Nanobody replacements against a TerB family protein

The target is a TerB family tellurite resistance protein from Bacteroidaceae.

Target sequence: MIFTGQELSAILKMAMAIAASDGHISSEETALMAIELMRFGVDEEKTKIISSKAANLDFAEACVTISKMTNEEKKYVTAYLGTIICADGKIEDSEIKTWALVTTICDLPKMSLREAIELMGKL

Starting nanobody, numbered sequentially along the chain: QVQLVESGGGLVRTGGSLRLSCAASGSDSDYFAIKWYRQAPGLQREWIATILYYGGAAYASSVEGRFTGSRENEETVYLYLNNLEPEDTAVYYCEVRDIFKKESYWGQGTQVTVSS

Structure prediction before any mutation:
Amino acid sequence: MIFTGQELSAILKMAMAIAASDGHISSEETALMAIELMRFGVDEEKTKIISSKAANLDFAEACVTISKMTNEEKKYVTAYLGTIICADGKIEDSEIKTWALVTTICDLPKMSLREAIELMGKL
Amino acid sequence: QVQLVESGGGLVRTGGSLRLSCAASGSDSDYFAIKWYRQAPGLQREWIATILYYGGAAYASSVEGRFTGSRENEETVYLYLNNLEPEDTAVYYCEVRDIFKKESYWGQGTQVTVSS
């Protein structure tokens, strides 16, 4: 699975939106977002660059970037975002609702959290 | 019923190393992660590491670079403690959370003591 740096920044922007839906992002969630992003084939140094770009990326531009991906790429985007909800072992209703919203507005395929975990585990 | 057993603690000198293990038996939970915490005397329990179902790991800044987690299989994880300092002295606990049942299971803990 190959994503561009711009695509990864867009994906991470959405992960940040989901993780922040209850008002704060834990240091555990932040670390896990980075570790999971490296499953897409980027190293730690590139992940830092991508994270900086995601912090400054416009939400609507990120959404457009994601919506143009192939169906196969979109499956992995949905799965990545779902695993971030599970990151610290605490599933919040607000994160699930935000995940559903992001999948709708970015034209992503829907899946269960179990499916997301299984798909990311195959990487 | 899920049972968690931590082991591998002990007395070690500053700069030494230990390997902790967390074995979860009877667990058929769709847990996402096994998490490590520690609690020093008089302090609150501190998160230190999360080892994900497929082997990735995240660490608290206080231990990053010194501690390494790995997953042996679905039921067992290790936490390698390197370059130990007296400040690492604590009871170390693992937690498994069944994210779909919203239940947490904890072990009894294993004592790590780092002498100068």
């Amino acid at each position: 699975m190959i994503f561009t740096g711009q695509e990864l920044s867009a994906i991470l922007k959405m992960a940040m939106a989901i993780a922040a839906s209850d008002g704060h992002i834990s240091s555990e969630e932040t670390a896990l977002m980075a570790i999971e992003l490296m499953r897409f084939g980027v190293d730690e140094e590139k992940t830092k660059i991508i994270s900086s770009k995601a912090a400054n990326l416009d939400f609507a531009e990120a959404c457009v970037t994601i919506s143009k991906m192939t169906n196969e790429e979109k499956k992995y985007v949905t799965a990545y975002l779902g695993t971030i909800i599970c990151a610290d072992g605490k599933i919040e209703d607000s994160e699930i609702k935000t995940w559903a919203l992001v999948t709708t507005i970015c034209d992503l395929p829907k899946m269960s959290l179990r499916e997301a975990i299984e798909l990311m585990g195959k990487l | 019923q899920v049972q968690l057993v931590e082991s591998g603690g002990g007395l070690v000198r500053t700069g030494g190393s230990l390997r902790l293990s967390c074995a979860a038996s009877g667990s058929d939970s769709d847990y996402f992660a096994i998490k490590w915490y520690r609690q020093a005397p008089g302090l609150q329990r501190e998160w230190i590491a999360t080892i994900l179902y497929y082997g990735g790991a995240a660490y608290a800044s206080s231990v990053e670079g010194r501690f390494t987690g790995s997953r042996e299989n679905e039921e067992t994880v290790y936490l390698y403690l390197n370059n130990l300092e007296p400040e690492d002295t604590a009871v170390y606990y693992c937690e498994v959370r069944d994210i779909f049942k919203k239940e947490s299971y904890w072990g009894q803990g294993t004592q790590v003591t780092v002498s100068s």

Every structure and outcome here reflects how a prediction model sees the interface, and none is a laboratory measurement.

Step 1. With the starting nanobody as the baseline, what does Y54F in CDR2 do?

Result: Predicted binding is reduced. Tyr54 hydrogen-bonds to target Glu36 and lies against Arg39 and Gly121. Phenylalanine lacks the hydroxyl, and the variant cannot be placed reliably, suggesting that this charged patch prefers a polar partner.

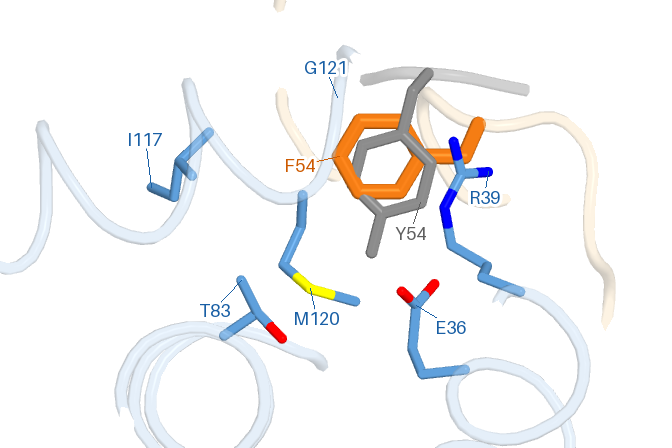
Y54F near target Glu36, Arg39 and Gly121, with the old side chain gray, the new one orange and target residues blue. Here and below, any dashes link polar atoms that lie close in one sampled model; the discussion ignores those that don't recur across predictions.

Step 2. How does F32I in CDR1 fare with I99W in CDR3?

Result: The pair scores far below the baseline. Phe32 and Ile99 both touch target Cys86, the former also reaching Thr83 and Ile117, the latter Gly89 and Ile91. No dependable complex emerges. Shrinking one side chain while enlarging the other may spoil their shared fit.

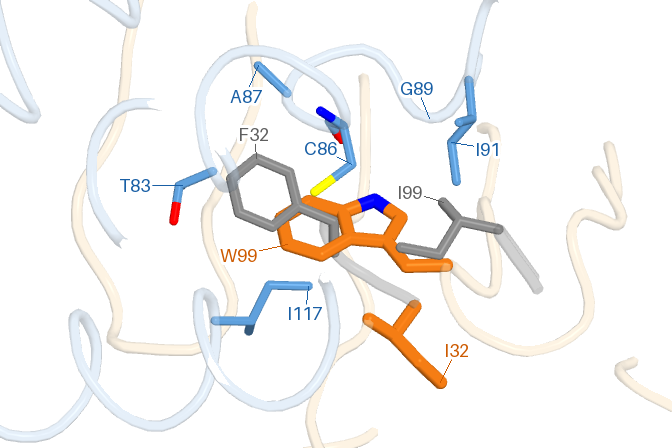
F32I and I99W near target Thr83, Cys86, Ile91 and Ile117.

Step 3. What if Y54F accompanies F100N in CDR3?

Result: Predicted binding is greatly reduced, and the binding orientation is uncertain. Phe100 rests against target Leu113 and Arg114. The drop exceeds that for Y54F alone, so small, polar asparagine probably substitutes poorly for the ring.

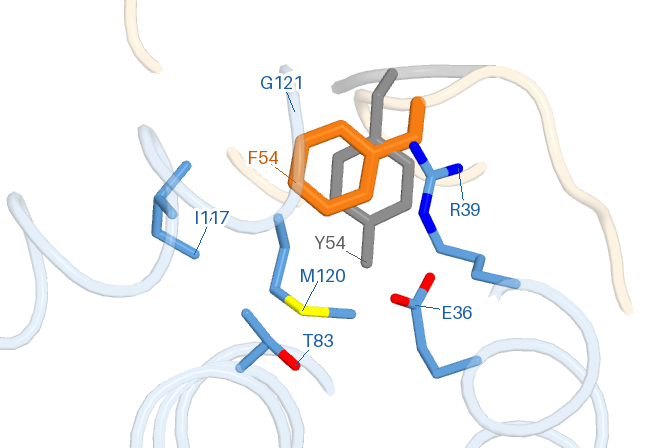
Y54F beside target Glu36, Arg39 and Gly121.

Step 4. What follows from Y53H in CDR2 plus F100G?

Result: These replacements are computed to be strongly unfavorable. Tyr53 meets target Ile117 and Gly121. Histidine is smaller and more polar, while glycine removes the Phe100 side chain entirely. Lost nonpolar contact is a plausible cause, though there is no trustworthy structure to inspect.

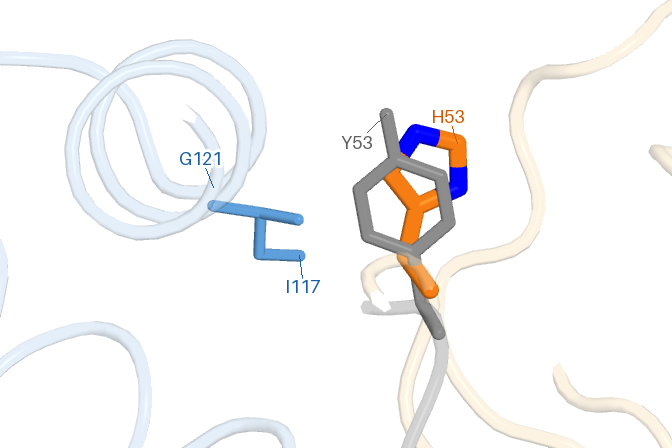
Y53H near target Ile117 and Gly121.

Step 5. How do Y54Q and I99L compare with the baseline?

Result: They score below it. Leu99 keeps the partners of Ile99. Gln54 gives up target Glu36 but hydrogen-bonds to the Ile117 backbone, and the backbones of binder residues 54 and 55 bond to target Arg39. Binder Tyr53 no longer lies against target Ile117. The new bonds apparently do not repay the losses.

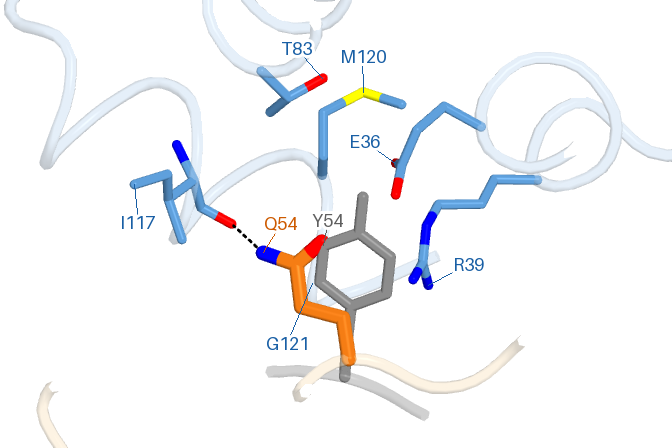
Y54Q among target Glu36, Arg39 and Ile117.

Step 6. What happens with L52P and G56R, both in CDR2?

Result: They are expected to reduce affinity sharply. Leu52 sits against target Leu32 and Glu36, whereas Gly56 has no lasting partner. The variant finds no clear placement. Proline may both remove the leucine's packing and distort the backbone.

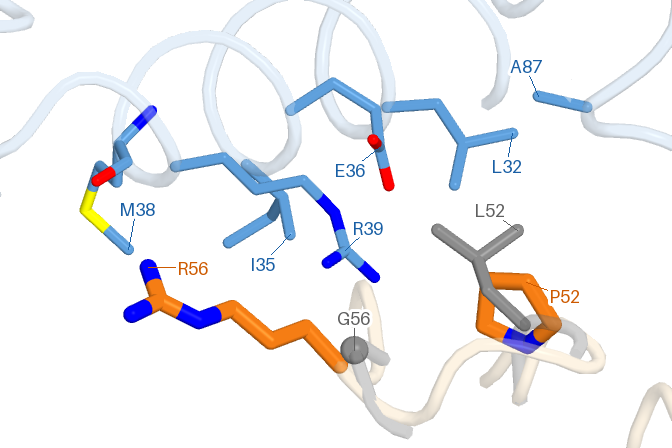
L52P and G56R near target Leu32, Ile35, Glu36 and Arg39.

Step 7. What does G56R do alone?

Result: Predicted binding is essentially unchanged, and the starting design remains the baseline. Arg56 reaches target Ile35 but brings its positive charge near target Arg39, effects that may cancel. This points to L52P as the main problem in step 6.

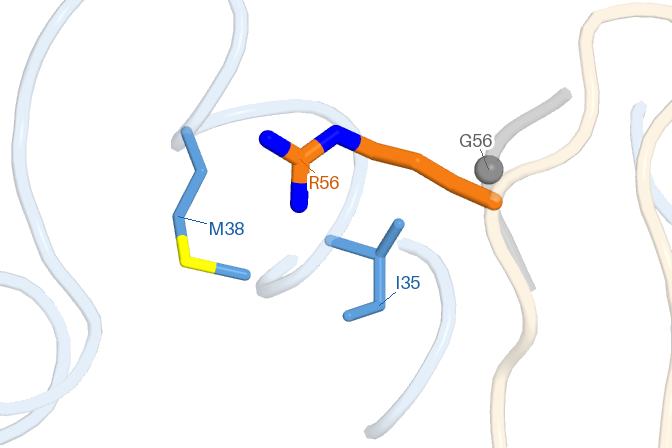
G56R beside target Ile35 and Met38.

Step 8. What is the effect of D30K with K35N in CDR1?

Result: The variant scores far below the baseline. Asp30 forms a salt bridge with target Arg114. Lys35 forms one with target Glu28 and hydrogen-bonds to the Asp88 backbone. Reversing one charge and removing the other probably undoes these pairings, although the new arrangement is unresolved.

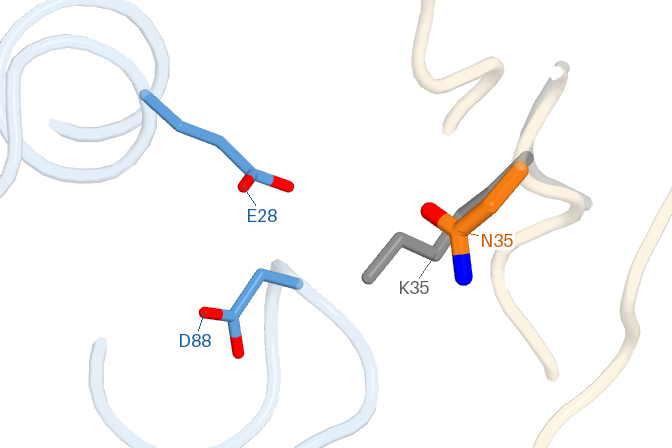
K35N near target Glu28 and Asp88.

Step 9. How does A33V in CDR1 fare?

Result: Predicted binding is improved, and Val33 joins the baseline. Ala33 has no stable contact, whereas valine reaches target Gly89, and binder Tyr31 now meets target Ile117. Binder Arg97 loses its hydrogen bond to target Gly89, and Ile99 its contact there. Filling a small gap plausibly outweighs these losses.

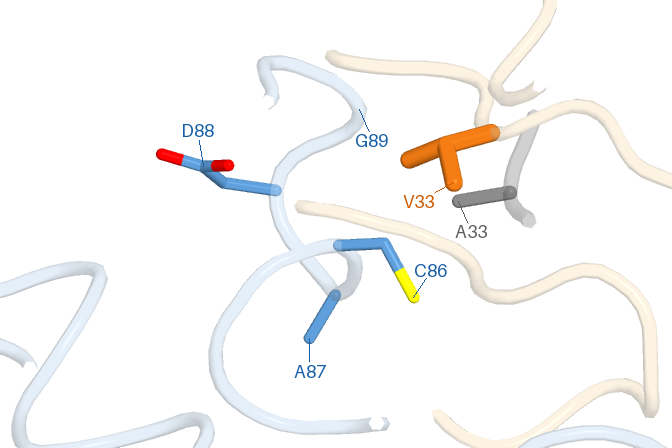
A33V beside target Cys86, Ala87, Asp88 and Gly89.

Step 10. What comes of Y54I with R97Y in CDR3?

Result: The combination is computed to be highly unfavorable and has no reliable placement. Isoleucine cannot reproduce the hydrogen bond from Tyr54 to target Glu36. A rigid tyrosine may also fit poorly where flexible Arg97 lies along target Gly89 and Lys90.

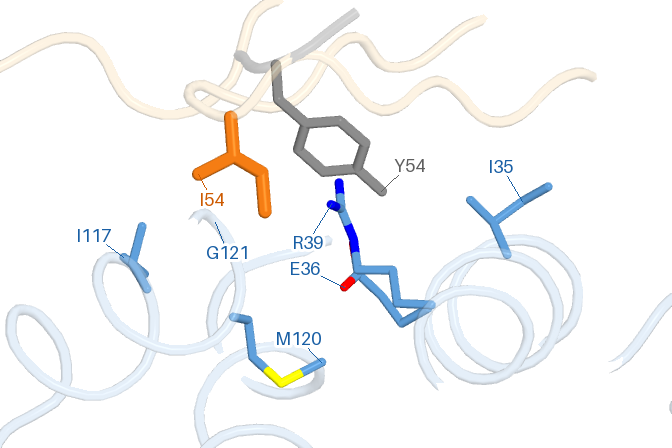
Y54I near target Ile35, Glu36 and Arg39.

Step 11. What if G56R is paired with I99V?

Result: The pair is expected to enhance affinity, and both replacements carry forward. Arg56 adds contact with target Ile35. Val99 touches target Cys86 and Ile91, where the baseline's Ile99 reaches only Cys86. Binder Tyr53 loses a hydrogen bond to the target Ile117 backbone. Step 7 hints that valine matters, but its baseline differs, so the credit stays shared.

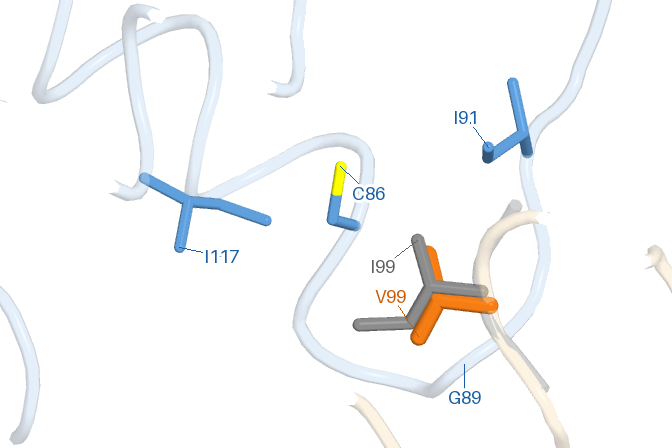
I99V near target Cys86, Gly89 and Ile91.

Step 12. How does the design respond to Y54E and R56I?

Result: Predicted binding is much reduced, with no convincing complex. Glutamate may be repelled by target Glu36, the hydrogen-bond partner of Tyr54, and isoleucine may not reach target Ile35 as Arg56 does. The two effects cannot be separated.

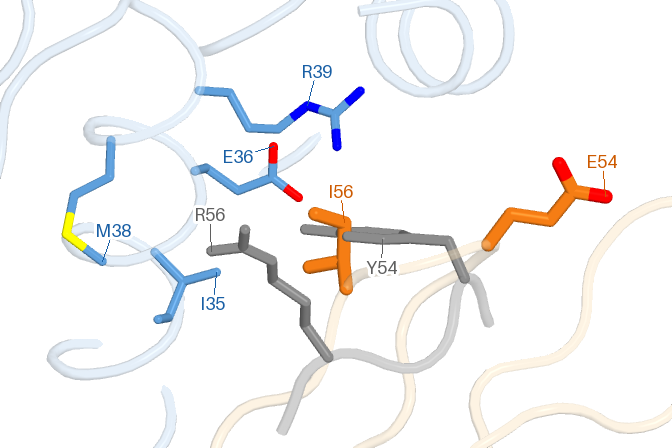
Y54E and R56I near target Ile35, Glu36 and Arg39.

Step 13. What do R97Y and F100V do together?

Result: They score far below the baseline. There, Arg97 again hydrogen-bonds to the target Gly89 backbone, and Phe100 covers target Leu113, Arg114 and Ile117. The variant's geometry is uncertain, but tyrosine lacks arginine's reach and valine offers less surface, so both contacts may suffer.

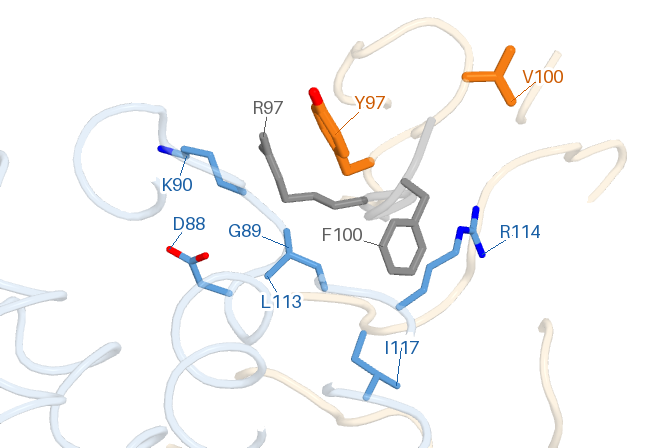
R97Y and F100V, laid onto the earlier design's pose, near target Gly89, Lys90, Leu113 and Arg114.

Step 14. What about Y31L in CDR1?

Result: It is expected to reduce affinity. Tyr31 rests on target Ile117, which leucine only grazes. Binder Arg56 also loses target Ile35, although Val99 gains target Gly89. The longer aromatic side chain seems better able to span the gap.

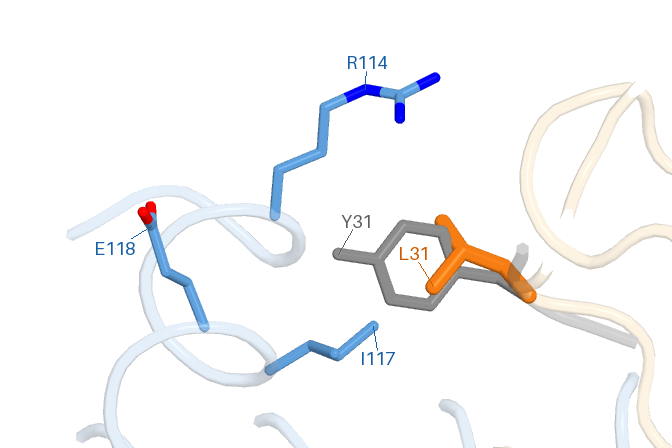
Y31L beside target Arg114, Ile117 and Glu118.

Step 15. How do the neighbouring replacements Y53W and Y54D fare?

Result: They score above the baseline, and both are kept. Tyr53 touches only target Ile117, while Trp53 also covers Thr83, Cys86 and Ala87. Asp54 trades the hydrogen bond to target Glu36 for a salt bridge with Arg39. Binder Arg56 now pairs with target Glu36 and bonds to the Ile35 backbone, and binder Asp30 regains its bridge to target Arg114. An acid at position 54 may work here, unlike in step 12, because it is shorter or because Trp53 and Arg56 accompany it.

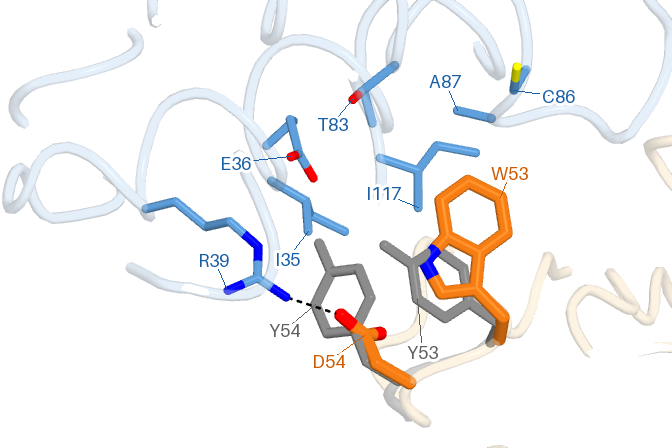
Y53W and Y54D among target Glu36, Arg39, Thr83, Cys86 and Ile117.

Step 16. What happens when Y31L is combined with V33Y?

Result: This is computed to be strongly unfavorable. Leu31 loses target Ile117. Tyr33 exchanges the contact with target Gly89 for Cys86 and Ala87, hydrogen-bonding to the Cys86 backbone. Binder Leu52 loses target Leu32 and Ala87, and Trp53 loses target Cys86. Despite new contacts from binder Phe32, Lys35 and Trp53, the bulky tyrosine may crowd CDR2, adding to the cost of Y31L.

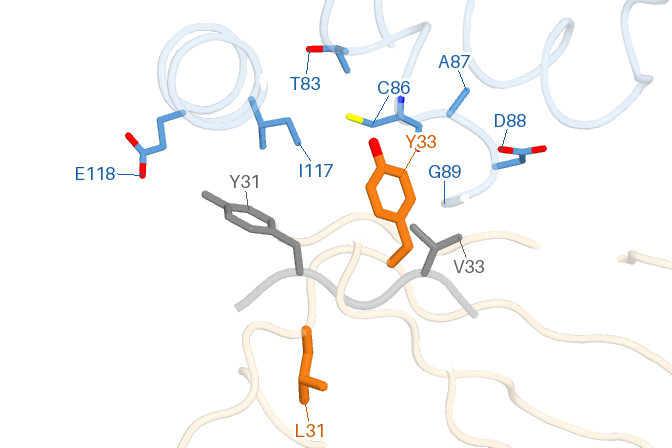
V33Y and Y31L near target Cys86, Ala87, Gly89 and Ile117.

The best design is that of step 15, carrying A33V, Y53W, Y54D, G56R and I99V. Its interface is modelled with confidence, and its predicted binding is greatly improved over the start.

Final sequence: QVQLVESGGGLVRTGGSLRLSCAASGSDSDYFVIKWYRQAPGLQREWIATILWDGRAAYASSVEGRFTGSRENEETVYLYLNNLEPEDTAVYYCEVRDVFKKESYWGQGTQVTVSS

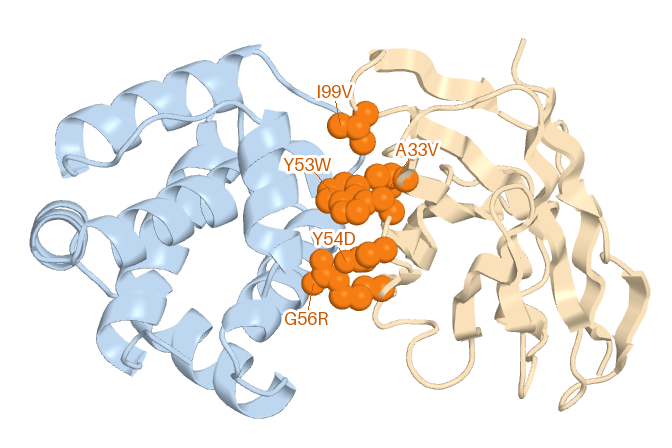
The whole final complex, with the target pale blue, the binder pale orange and side chains that differ from the start as orange spheres.

The predictions favor a binder that covers the target's surface around Cys86, Leu113 and Ile117 with aromatic rings, here Tyr31, Trp53 and Phe100. They favor compact valines at binder positions 33 and 99, against the target loop bearing Gly89 and Ile91, and leucine at 52 against target Leu32 and Ala87. Around this core they favor complementary charges: binder Asp30, Lys35, Asp54 and Arg56 face target Arg114, Glu28, Arg39 and Glu36 respectively, while binder Arg97 bonds to the target Gly89 backbone.

They disfavor leucine at binder position 31, a purely nonpolar side chain at 54, proline at 52, large rings at 33, 97 or 99, smaller residues at 100, and loss of the charge pairs at 30 and 35. Most of these preferences come from paired replacements, so they are firmer for the combinations than for any one residue.